The starting design was an antibody Fv set against Spx, a transcriptional regulator from Bacillota. Every structure and outcome described here was computed, and none was measured.

Target sequence: MVVLYNYPGCASGRKAKKWLSDHQIQYKEKDISKVFLTKKEIQNLLAKTENGTEDIISNKSNVYKKEESRINDLSISQLIKLIQEQPTILKRPIIINRDKMVVGYDEDELTIIIPKEKRARSTEINYHII

Starting design: VH: QVQLLESGAELARPGASVKLSCKASGYTFAESPMQWVRQRPGQGLEWIGAINPGSGNARYSQKFKGKATLTADTSSSTASMQLSSLASEDSAVYYCARLLTTDGYWGQGTSVTVSS VL: DIQMTQSPSSLSASLGGKVTITCKANQDVDDLLAWYQHKPGKGPRLLIYYANKLQSGISSRFSGSGSGRDYSFSISNLEPEDAATYYCLQLDDEEYTFGGGTKLEIK

Computed backbone of the complex, before any changes:
Amino acid sequence: MVVLYNYPGCASGRKAKKWLSDHQIQYKEKDISKVFLTKKEIQNLLAKTENGTEDIISNKSNVYKKEESRINDLSISQLIKLIQEQPTILKRPIIINRDKMVVGYDEDELTIIIPKEKRARSTEINYHII
Amino acid sequence: QVQLLESGAELARPGASVKLSCKASGYTFAESPMQWVRQRPGQGLEWIGAINPGSGNARYSQKFKGKATLTADTSSSTASMQLSSLASEDSAVYYCARLLTTDGYWGQGTSVTVSS
Amino acid sequence: DIQMTQSPSSLSASLGGKVTITCKANQDVDDLLAWYQHKPGKGPRLLIYYANKLQSGISSRFSGSGSGRDYSFSISNLEPEDAATYYCLQLDDEEYTFGGGTKLEIK
Repeated sequence: MVVLYNYPGCASGRKAKKWLSDHQIQYKEKDISKVFLTKKEIQNLLAKTENGTEDIISNKSNVYKKEESRINDLSISQLIKLIQEQPTILKRPIIINRDKMVVGYDEDELTIIIPKEKRARSTEINYHII
Repeated sequence: QVQLLESGAELARPGASVKLSCKASGYTFAESPMQWVRQRPGQGLEWIGAINPGSGNARYSQKFKGKATLTADTSSSTASMQLSSLASEDSAVYYCARLLTTDGYWGQGTSVTVSS
Repeated sequence: DIQMTQSPSSLSASLGGKVTITCKANQDVDDLLAWYQHKPGKGPRLLIYYANKLQSGISSRFSGSGSGRDYSFSISNLEPEDAATYYCLQLDDEEYTFGGGTKLEIK
């Protein structure tokens, strides 16, 4: 099941949703302003990063700018709690397919992690929108 | 400035229900969980639970499952807690709070008195 | 469930003195621990966050230390305004837990 972590009004999020819909991909959208991200969910995101926390932390967010003097000194547990409390620190969108993650809208990366052949098989339930 | 304004004192009979409210201002209500805390007379602070206002998802301390029900209305920036099947041991001051790892914001507390 | 054992439950001390309050968790809380001051008729006030960080606007007479399961909170140079009940709070779990509280009386 493809999972899309998104924030309303995000242009890249709209492009990602359009791409998934155009390819008839079933996905579950999580609006990070409306859902509580569990410790395990955030650990799972971090486990999929290649370069650590900077892969998913937006240094342009108001939260990052406010916490900038502290953020490099936080433990992983403290960072996870900060993300839970103020999820707008996350880059958006974040798209998960099994063990693969794409951060932002990247059509080439989406094509790689969600192959066309797999998409055709998943569309047999052709009205399923989450 | 973050402000949490709680509803007024409640007097209830055993077996009744009450609904306490907490109006939030000074931050984006939908993006941060609202916490609820109880203090019984002569006792310490007890965490009741939290609600994510955007989703309506709530978490409860095991002690308060079945007793407390948390809801939130993002259009009015108001969190609510319903206490059901009231008994004398539910007489307490109830706080709404925003318990962050780097900050803490509390309402003034709402007194609930359960008497026969 | 994370349990927090706070001691002592009450404490009496003289002006200008120093007191120390402890909290012990039944598991590692990774410094996600706060110390609150609570006076009658008011909401609690955050003093210390991340176990040892002083909150903005709080006197440096308050301090916190510890790690893992064992945490301490101290008030030096006691003043009359320090009479209150003090609580630790762990924020590591999805369910938060307060310590049992320490009532501090001055003189």

Numbering runs sequentially along each chain, and residues without a heavy-chain or light-chain label belong to the target. Heavy-chain CDR-H3 lay against Lys81, Glu85 and Arg70, CDR-H2 met the loop carrying Lys34 and Phe36, and CDR-H1 reached Tyr7. The light chain covered Leu74 and the helix bearing Ser77, Gln78 and Lys81, and made a salt bridge to Lys39. Each variant was built on and compared with the baseline, the best design up to that point.

The first variant changed heavy-chain glutamate 31 to aspartate in CDR-H1, where the glutamate hydrogen-bonded to Tyr7. In the prediction, it looked like a wash. The shorter acid made the same bond, so the baseline stayed.

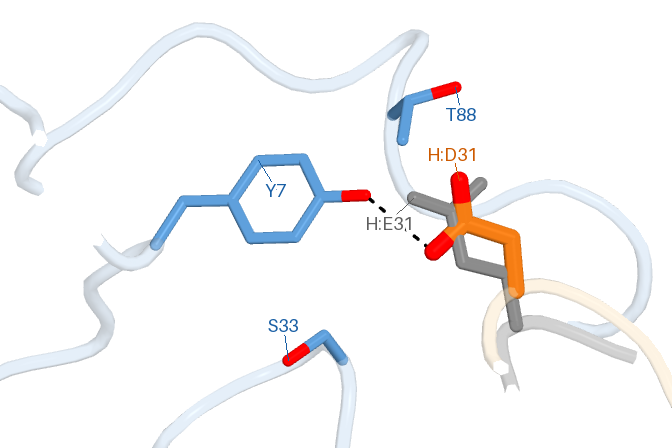
Heavy-chain glutamate 31 to aspartate beside Tyr7, Ser33 and Thr88, with the old side chain gray, the new one orange and target residues blue. Dashes in these pictures mark polar contacts in a single prediction; only those that persist from model to model count as bonds in the text.

Light-chain aspartate 92, the CDR-L3 residue salt-bridged to Lys39, was changed to glutamate. We expected this variant to bind more strongly than the baseline, and it was carried forward. The bridge remained, and the extra methylene may have let the carboxylate reach the lysine more comfortably.

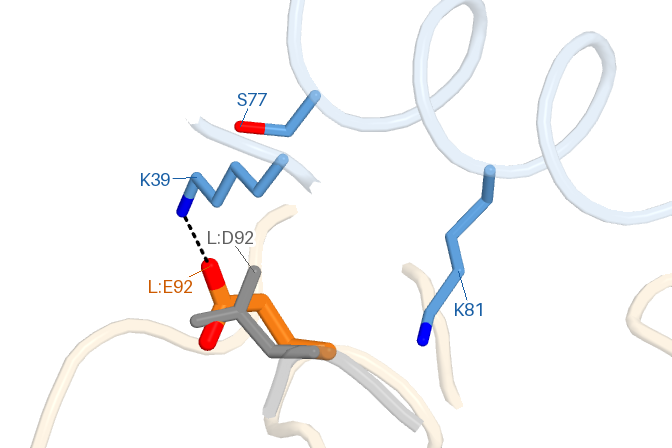
Light-chain aspartate 92 to glutamate, with Lys39, Ser77 and Lys81.

Light-chain leucine 32 to phenylalanine altered a CDR-L1 residue resting on Ser77, Gln78 and Lys81. The model expected binding to hold, and leucine was retained. The ring covered the same residues. Elsewhere, gains such as a hydrogen bond from heavy-chain Arg98 to Gln86 may have been offset by losses that included the Lys39 salt bridge.

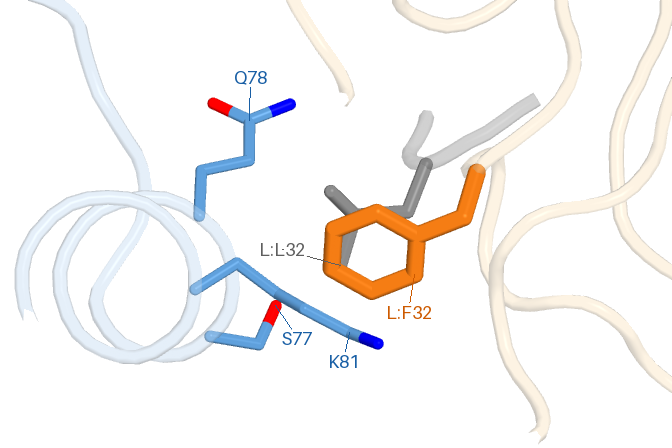
Light-chain leucine 32 to phenylalanine, with Ser77, Gln78 and Lys81.

In CDR-H3, heavy-chain threonine 101 was mutated to tyrosine. The threonine sat against Lys81 and Glu85, hydrogen-bonding to the latter through both backbone and side chain. Introducing tyrosine sharply lowered the predicted affinity. The complex could not be placed reliably, though a large ring plausibly did not fit where a small hydroxyl residue had.

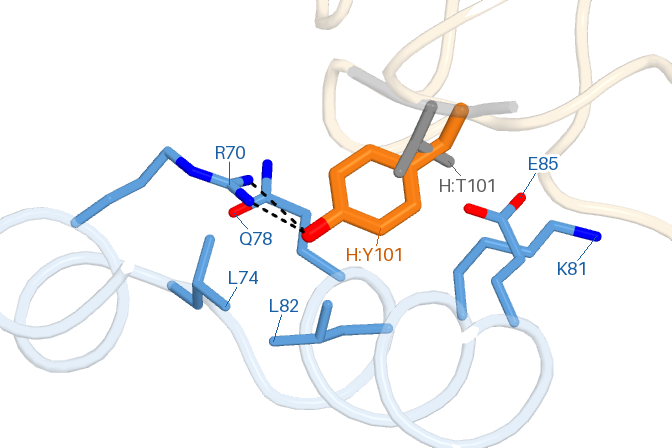
Heavy-chain threonine 101 to tyrosine, with Arg70, Leu74, Gln78, Lys81, Leu82 and Glu85.

Heavy-chain glycine 54 to valine added a side chain where CDR-H2 only grazed Lys34. The modelled grip on the target loosened. No dependable structure emerged, but the turn may have needed a backbone shape that glycine adopts more easily.

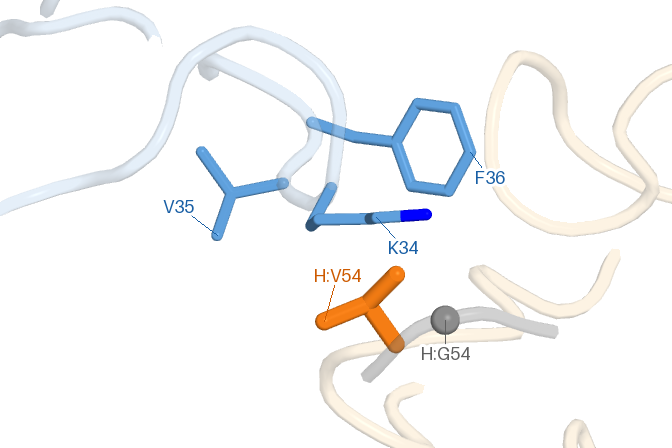
Heavy-chain glycine 54 to valine, with Lys34, Val35 and Phe36.

Light-chain aspartate 31 to asparagine removed a charge from a CDR-L1 position at the fringe of Gln78. Honestly, the prediction showed little difference, and the baseline stood. Asparagine was just as peripheral, suggesting that the charge mattered little.

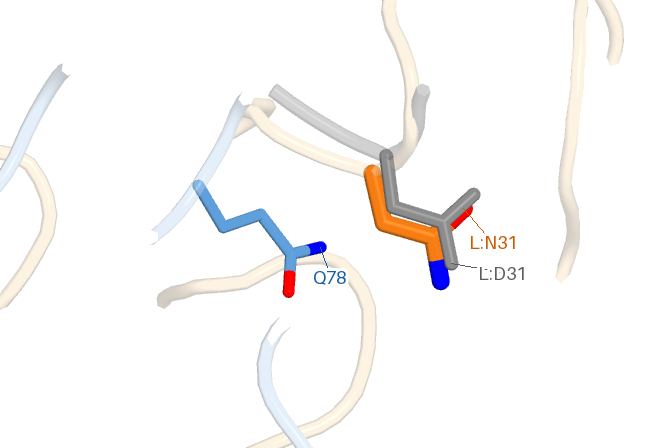
Light-chain aspartate 31 to asparagine, with Gln78.

The next variant paired heavy-chain threonine 101 to serine with light-chain leucine 91 to asparagine. The threonine lay on Lys81 and Glu85 and bonded to Glu85, while the CDR-L3 leucine made a backbone hydrogen bond to Lys81. Binding was expected to be stronger, and both mutations entered the baseline. The serine gave up the packing but kept the bonds, and the asparagine kept the Lys81 bond while adding one to Glu85. More polar surroundings probably suited that carboxylate, although neither mutation was tested alone.

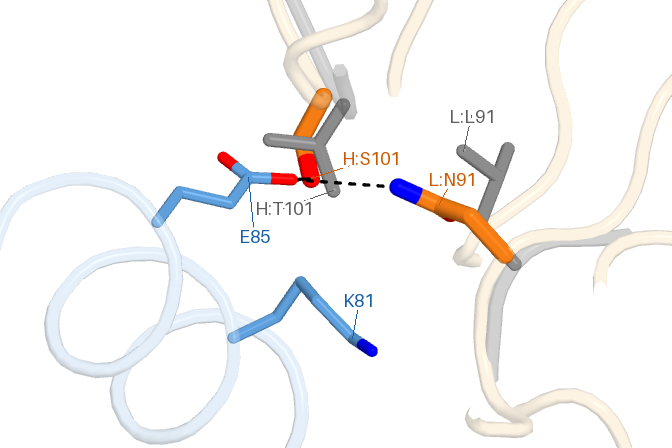
Heavy-chain threonine 101 to serine and light-chain leucine 91 to asparagine, with Lys81 and Glu85.

Heavy-chain serine 55 to glycine removed a CDR-H2 side chain that, in this baseline, leaned on Lys34 and hydrogen-bonded to its backbone. The model expected binding to rise substantially, and this became the new baseline. The glycine only brushed Ser33 and Lys34, but heavy-chain Pro33 and Ala50 now met Phe36, and heavy-chain Asn52 met Ser33. A more accommodating turn apparently let its neighbors settle onto the target loop. That seemed to outweigh the loss of contacts between heavy-chain Glu31 and Tyr7 and between light-chain Glu94 and Phe36.

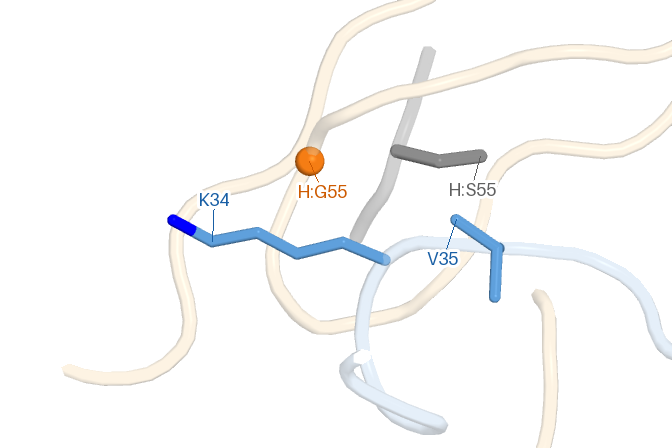
Heavy-chain serine 55 to glycine, with Lys34 and Val35.

Light-chain aspartate 93, whose backbone in CDR-L3 hydrogen-bonded to Lys81, was changed to glycine. Predicted affinity stayed about level, and aspartate remained. The bond survived, as suits an interaction that needs no side chain.

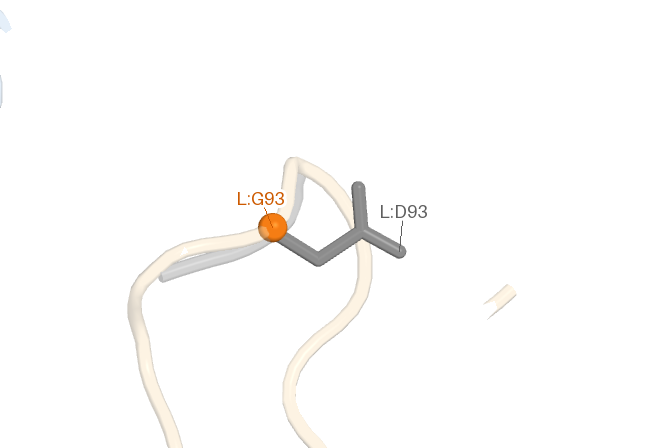
Light-chain aspartate 93 to glycine, with no target residue near enough to be drawn.

Heavy-chain glutamate 31 to aspartate was then combined with heavy-chain proline 33 to valine. By now the glutamate lay on Val63 and formed a salt bridge with Lys66, while the proline touched Phe36. The computed grip neither tightened nor loosened, so neither mutation was kept. The aspartate stayed on Val63 but traded the bridge for a hydrogen bond to Thr88. The valine left Phe36 to rest on Glu85 and form a backbone-to-backbone bond with it. These exchanges seemed to cancel.

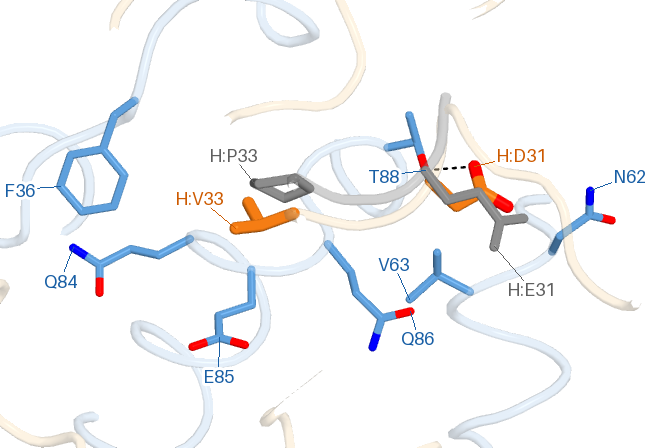
Heavy-chain glutamate 31 to aspartate and proline 33 to valine, with Phe36, Asn62, Val63, Gln84, Glu85, Gln86 and Thr88.

Heavy-chain glutamate 31 to aspartate was also tried alone against this baseline's Val63 and Lys66 contacts. As modelled, it looked like an even trade, and glutamate stayed. The aspartate again touched Val63 and bonded to Thr88, while heavy-chain Thr28 gained a bond to Asn62. The Lys66 salt bridge itself appeared dispensable.

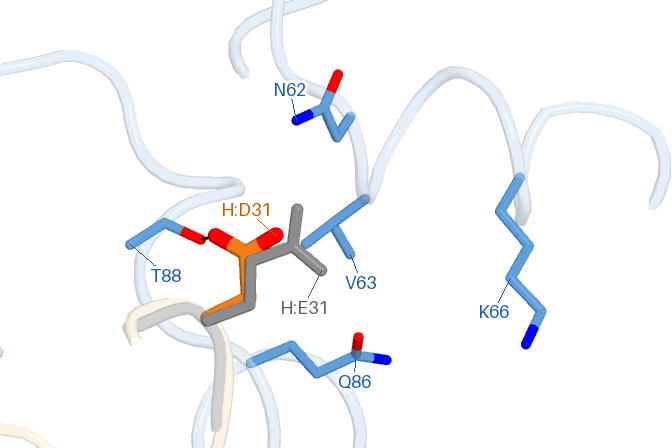
Heavy-chain glutamate 31 to aspartate, with Asn62, Val63, Lys66, Gln86 and Thr88.

Heavy-chain glutamate 31 to glutamine kept the length of the residue facing Val63 and Lys66 but removed its charge. Here we expected weaker binding than the baseline's. The glutamine turned to Tyr7 and Thr88, hydrogen-bonding to the tyrosine, and CDR-H2 lost contacts with Ser33, Lys34 and Phe36. Since aspartate was tolerated, negative charge probably mattered more than length.

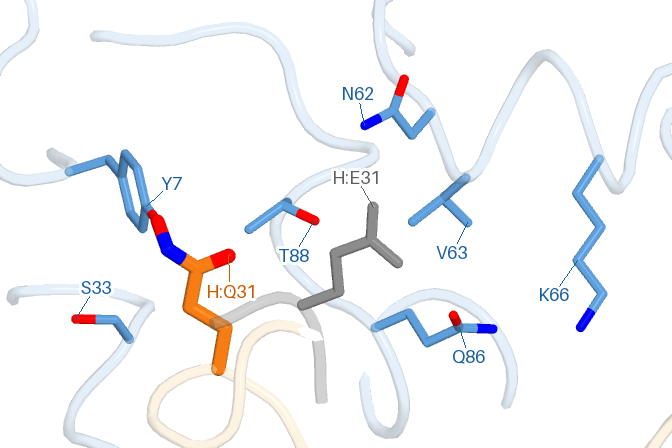
Heavy-chain glutamate 31 to glutamine, with Tyr7, Ser33, Asn62, Val63, Lys66, Gln86 and Thr88.

Heavy-chain serine 101, hydrogen-bonded to Glu85 through backbone and side chain, was changed to arginine. The model expected binding to fall steeply. The arginine formed a salt bridge with Glu67, lay along Lys81, Leu82 and Glu85, and kept the backbone bond. However, the side-chain bond to Glu85 disappeared, as did CDR-H2 contacts with Lys34 and Phe36. Taken with the tyrosine result, this suggested that bulk here disturbed the wider fit.

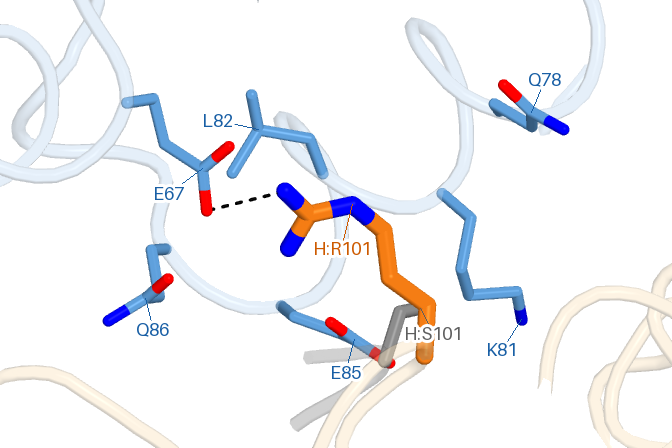
Heavy-chain serine 101 to arginine, with Glu67, Gln78, Lys81, Leu82, Glu85 and Gln86.

Heavy-chain glycine 54, now sharing a backbone hydrogen bond with Ser33, was changed to leucine. This mutation lowered the computed affinity. The leucine touched Ser33 and Lys34, but that bond was lost, along with the backbone bond between heavy-chain Asn57 and Lys34. As with valine, a side chain probably hindered the turn's preferred shape.

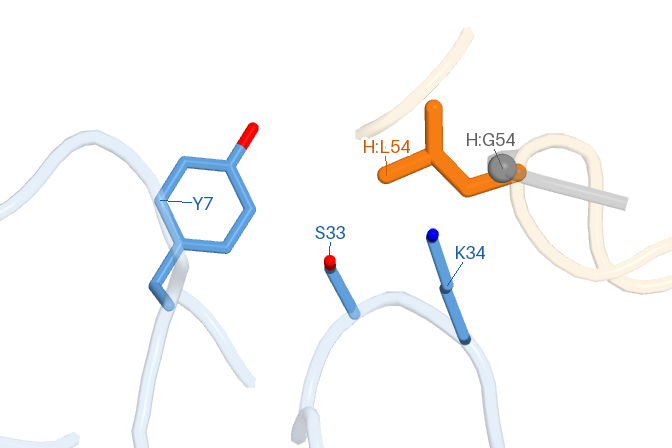
Heavy-chain glycine 54 to leucine, with Tyr7, Ser33 and Lys34.

Heavy-chain asparagine 52 to glycine stripped a CDR-H2 side chain that lay along Ser33 through Phe36 and hydrogen-bonded to the Lys34 backbone. The predicted grip slackened. The glycine made only glancing contact with Lys34 and Phe36, and new contacts from its neighbors apparently could not replace the asparagine as an anchor.

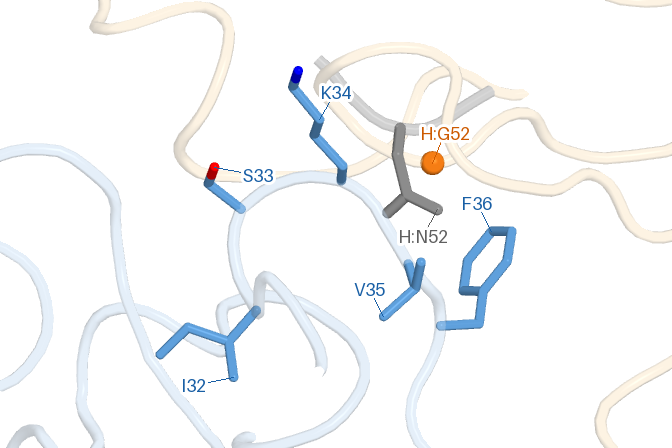
Heavy-chain asparagine 52 to glycine, with Ile32, Ser33, Lys34, Val35 and Phe36.

Heavy-chain leucine 100 to valine came together with light-chain tyrosine 49 to isoleucine. The CDR-H3 leucine rested on Glu85 and Gln86, and the framework tyrosine only skimmed Arg70. In the model, the pair looked like a step backward. The valine reached only Glu85, the isoleucine stayed marginal, and heavy-chain Ser101 lost its bonds to Glu85. A shifted CDR-H3 was a plausible cause, but the two mutations' effects could not be separated.

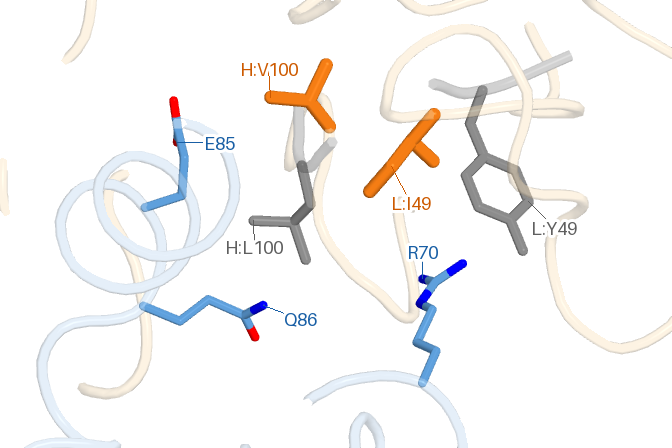
Heavy-chain leucine 100 to valine and light-chain tyrosine 49 to isoleucine, with Arg70, Glu85 and Gln86.

Light-chain asparagine 91 to tyrosine was paired with light-chain tyrosine 96 to aspartate. The asparagine bonded to Lys81 and Glu85, while the tyrosine sat at the edge of both. We expected this variant to bind far more weakly than the baseline. Its placement was too uncertain to read contacts from. Crowding by the new ring, repulsion between the new acid and Glu85, or both could have been responsible.

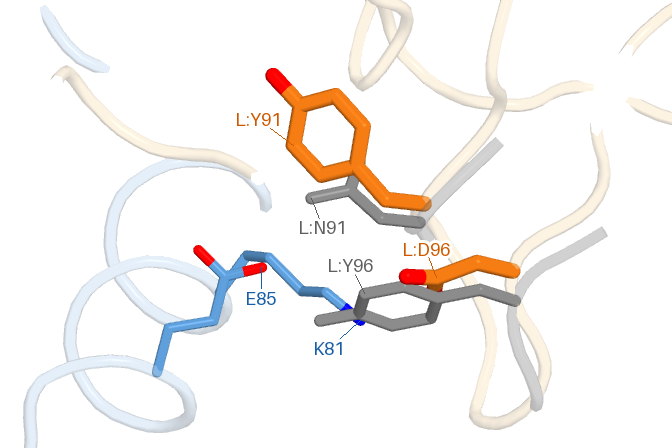
Light-chain asparagine 91 to tyrosine and tyrosine 96 to aspartate, with Lys81 and Glu85.

The best design overall carried heavy-chain serine 55 to glycine and threonine 101 to serine, plus light-chain leucine 91 to asparagine and aspartate 92 to glutamate. It was predicted to bind far better than the start, with a confidently modelled interface.

Final design: VH: QVQLLESGAELARPGASVKLSCKASGYTFAESPMQWVRQRPGQGLEWIGAINPGGGNARYSQKFKGKATLTADTSSSTASMQLSSLASEDSAVYYCARLLSTDGYWGQGTSVTVSS VL: DIQMTQSPSSLSASLGGKVTITCKANQDVDDLLAWYQHKPGKGPRLLIYYANKLQSGISSRFSGSGSGRDYSFSISNLEPEDAATYYCLQNEDEEYTFGGGTKLEIK

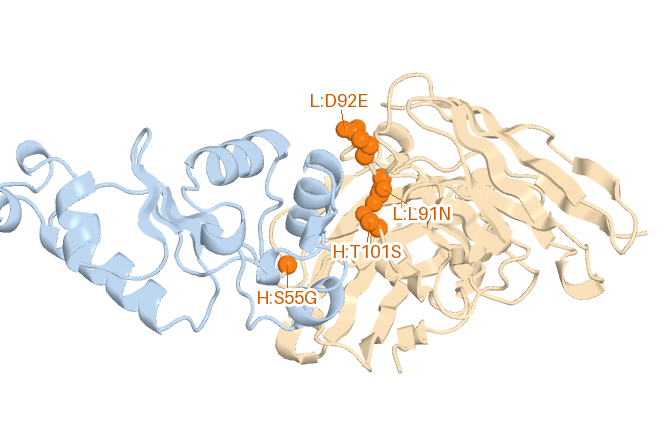
The whole final complex, with the target pale blue, the binder pale orange and side chains that differ from the start as orange spheres.

The predictions favored a binder that held two main parts of this target. Around Lys81 and Glu85, they favored compact polar residues, with serine at heavy-chain 101 and asparagine at light-chain 91, supported by heavy-chain Leu100. Along the loop from Ser33 to Phe36, they favored a close-fitting CDR-H2, with asparagine at heavy-chain 52 and glycines at 54 and 55. At the edges, they preferred glutamate at light-chain 92 for Lys39 and either acid at heavy-chain 31. Light-chain 31, 32 and 93 tolerated the substitutions tried.

The predictions disfavored bulk at heavy-chain 101, even when it brought a salt bridge, as well as hydrophobic side chains at heavy-chain 54, removal of the side chain at heavy-chain 52 and loss of the charge at heavy-chain 31. They also went against the paired mutations at heavy-chain 100 and light-chain 49, and at light-chain 91 and 96. Overall, they rewarded residues that let the loops sit closely and keep their hydrogen bonds more than larger side chains that added contacts of their own.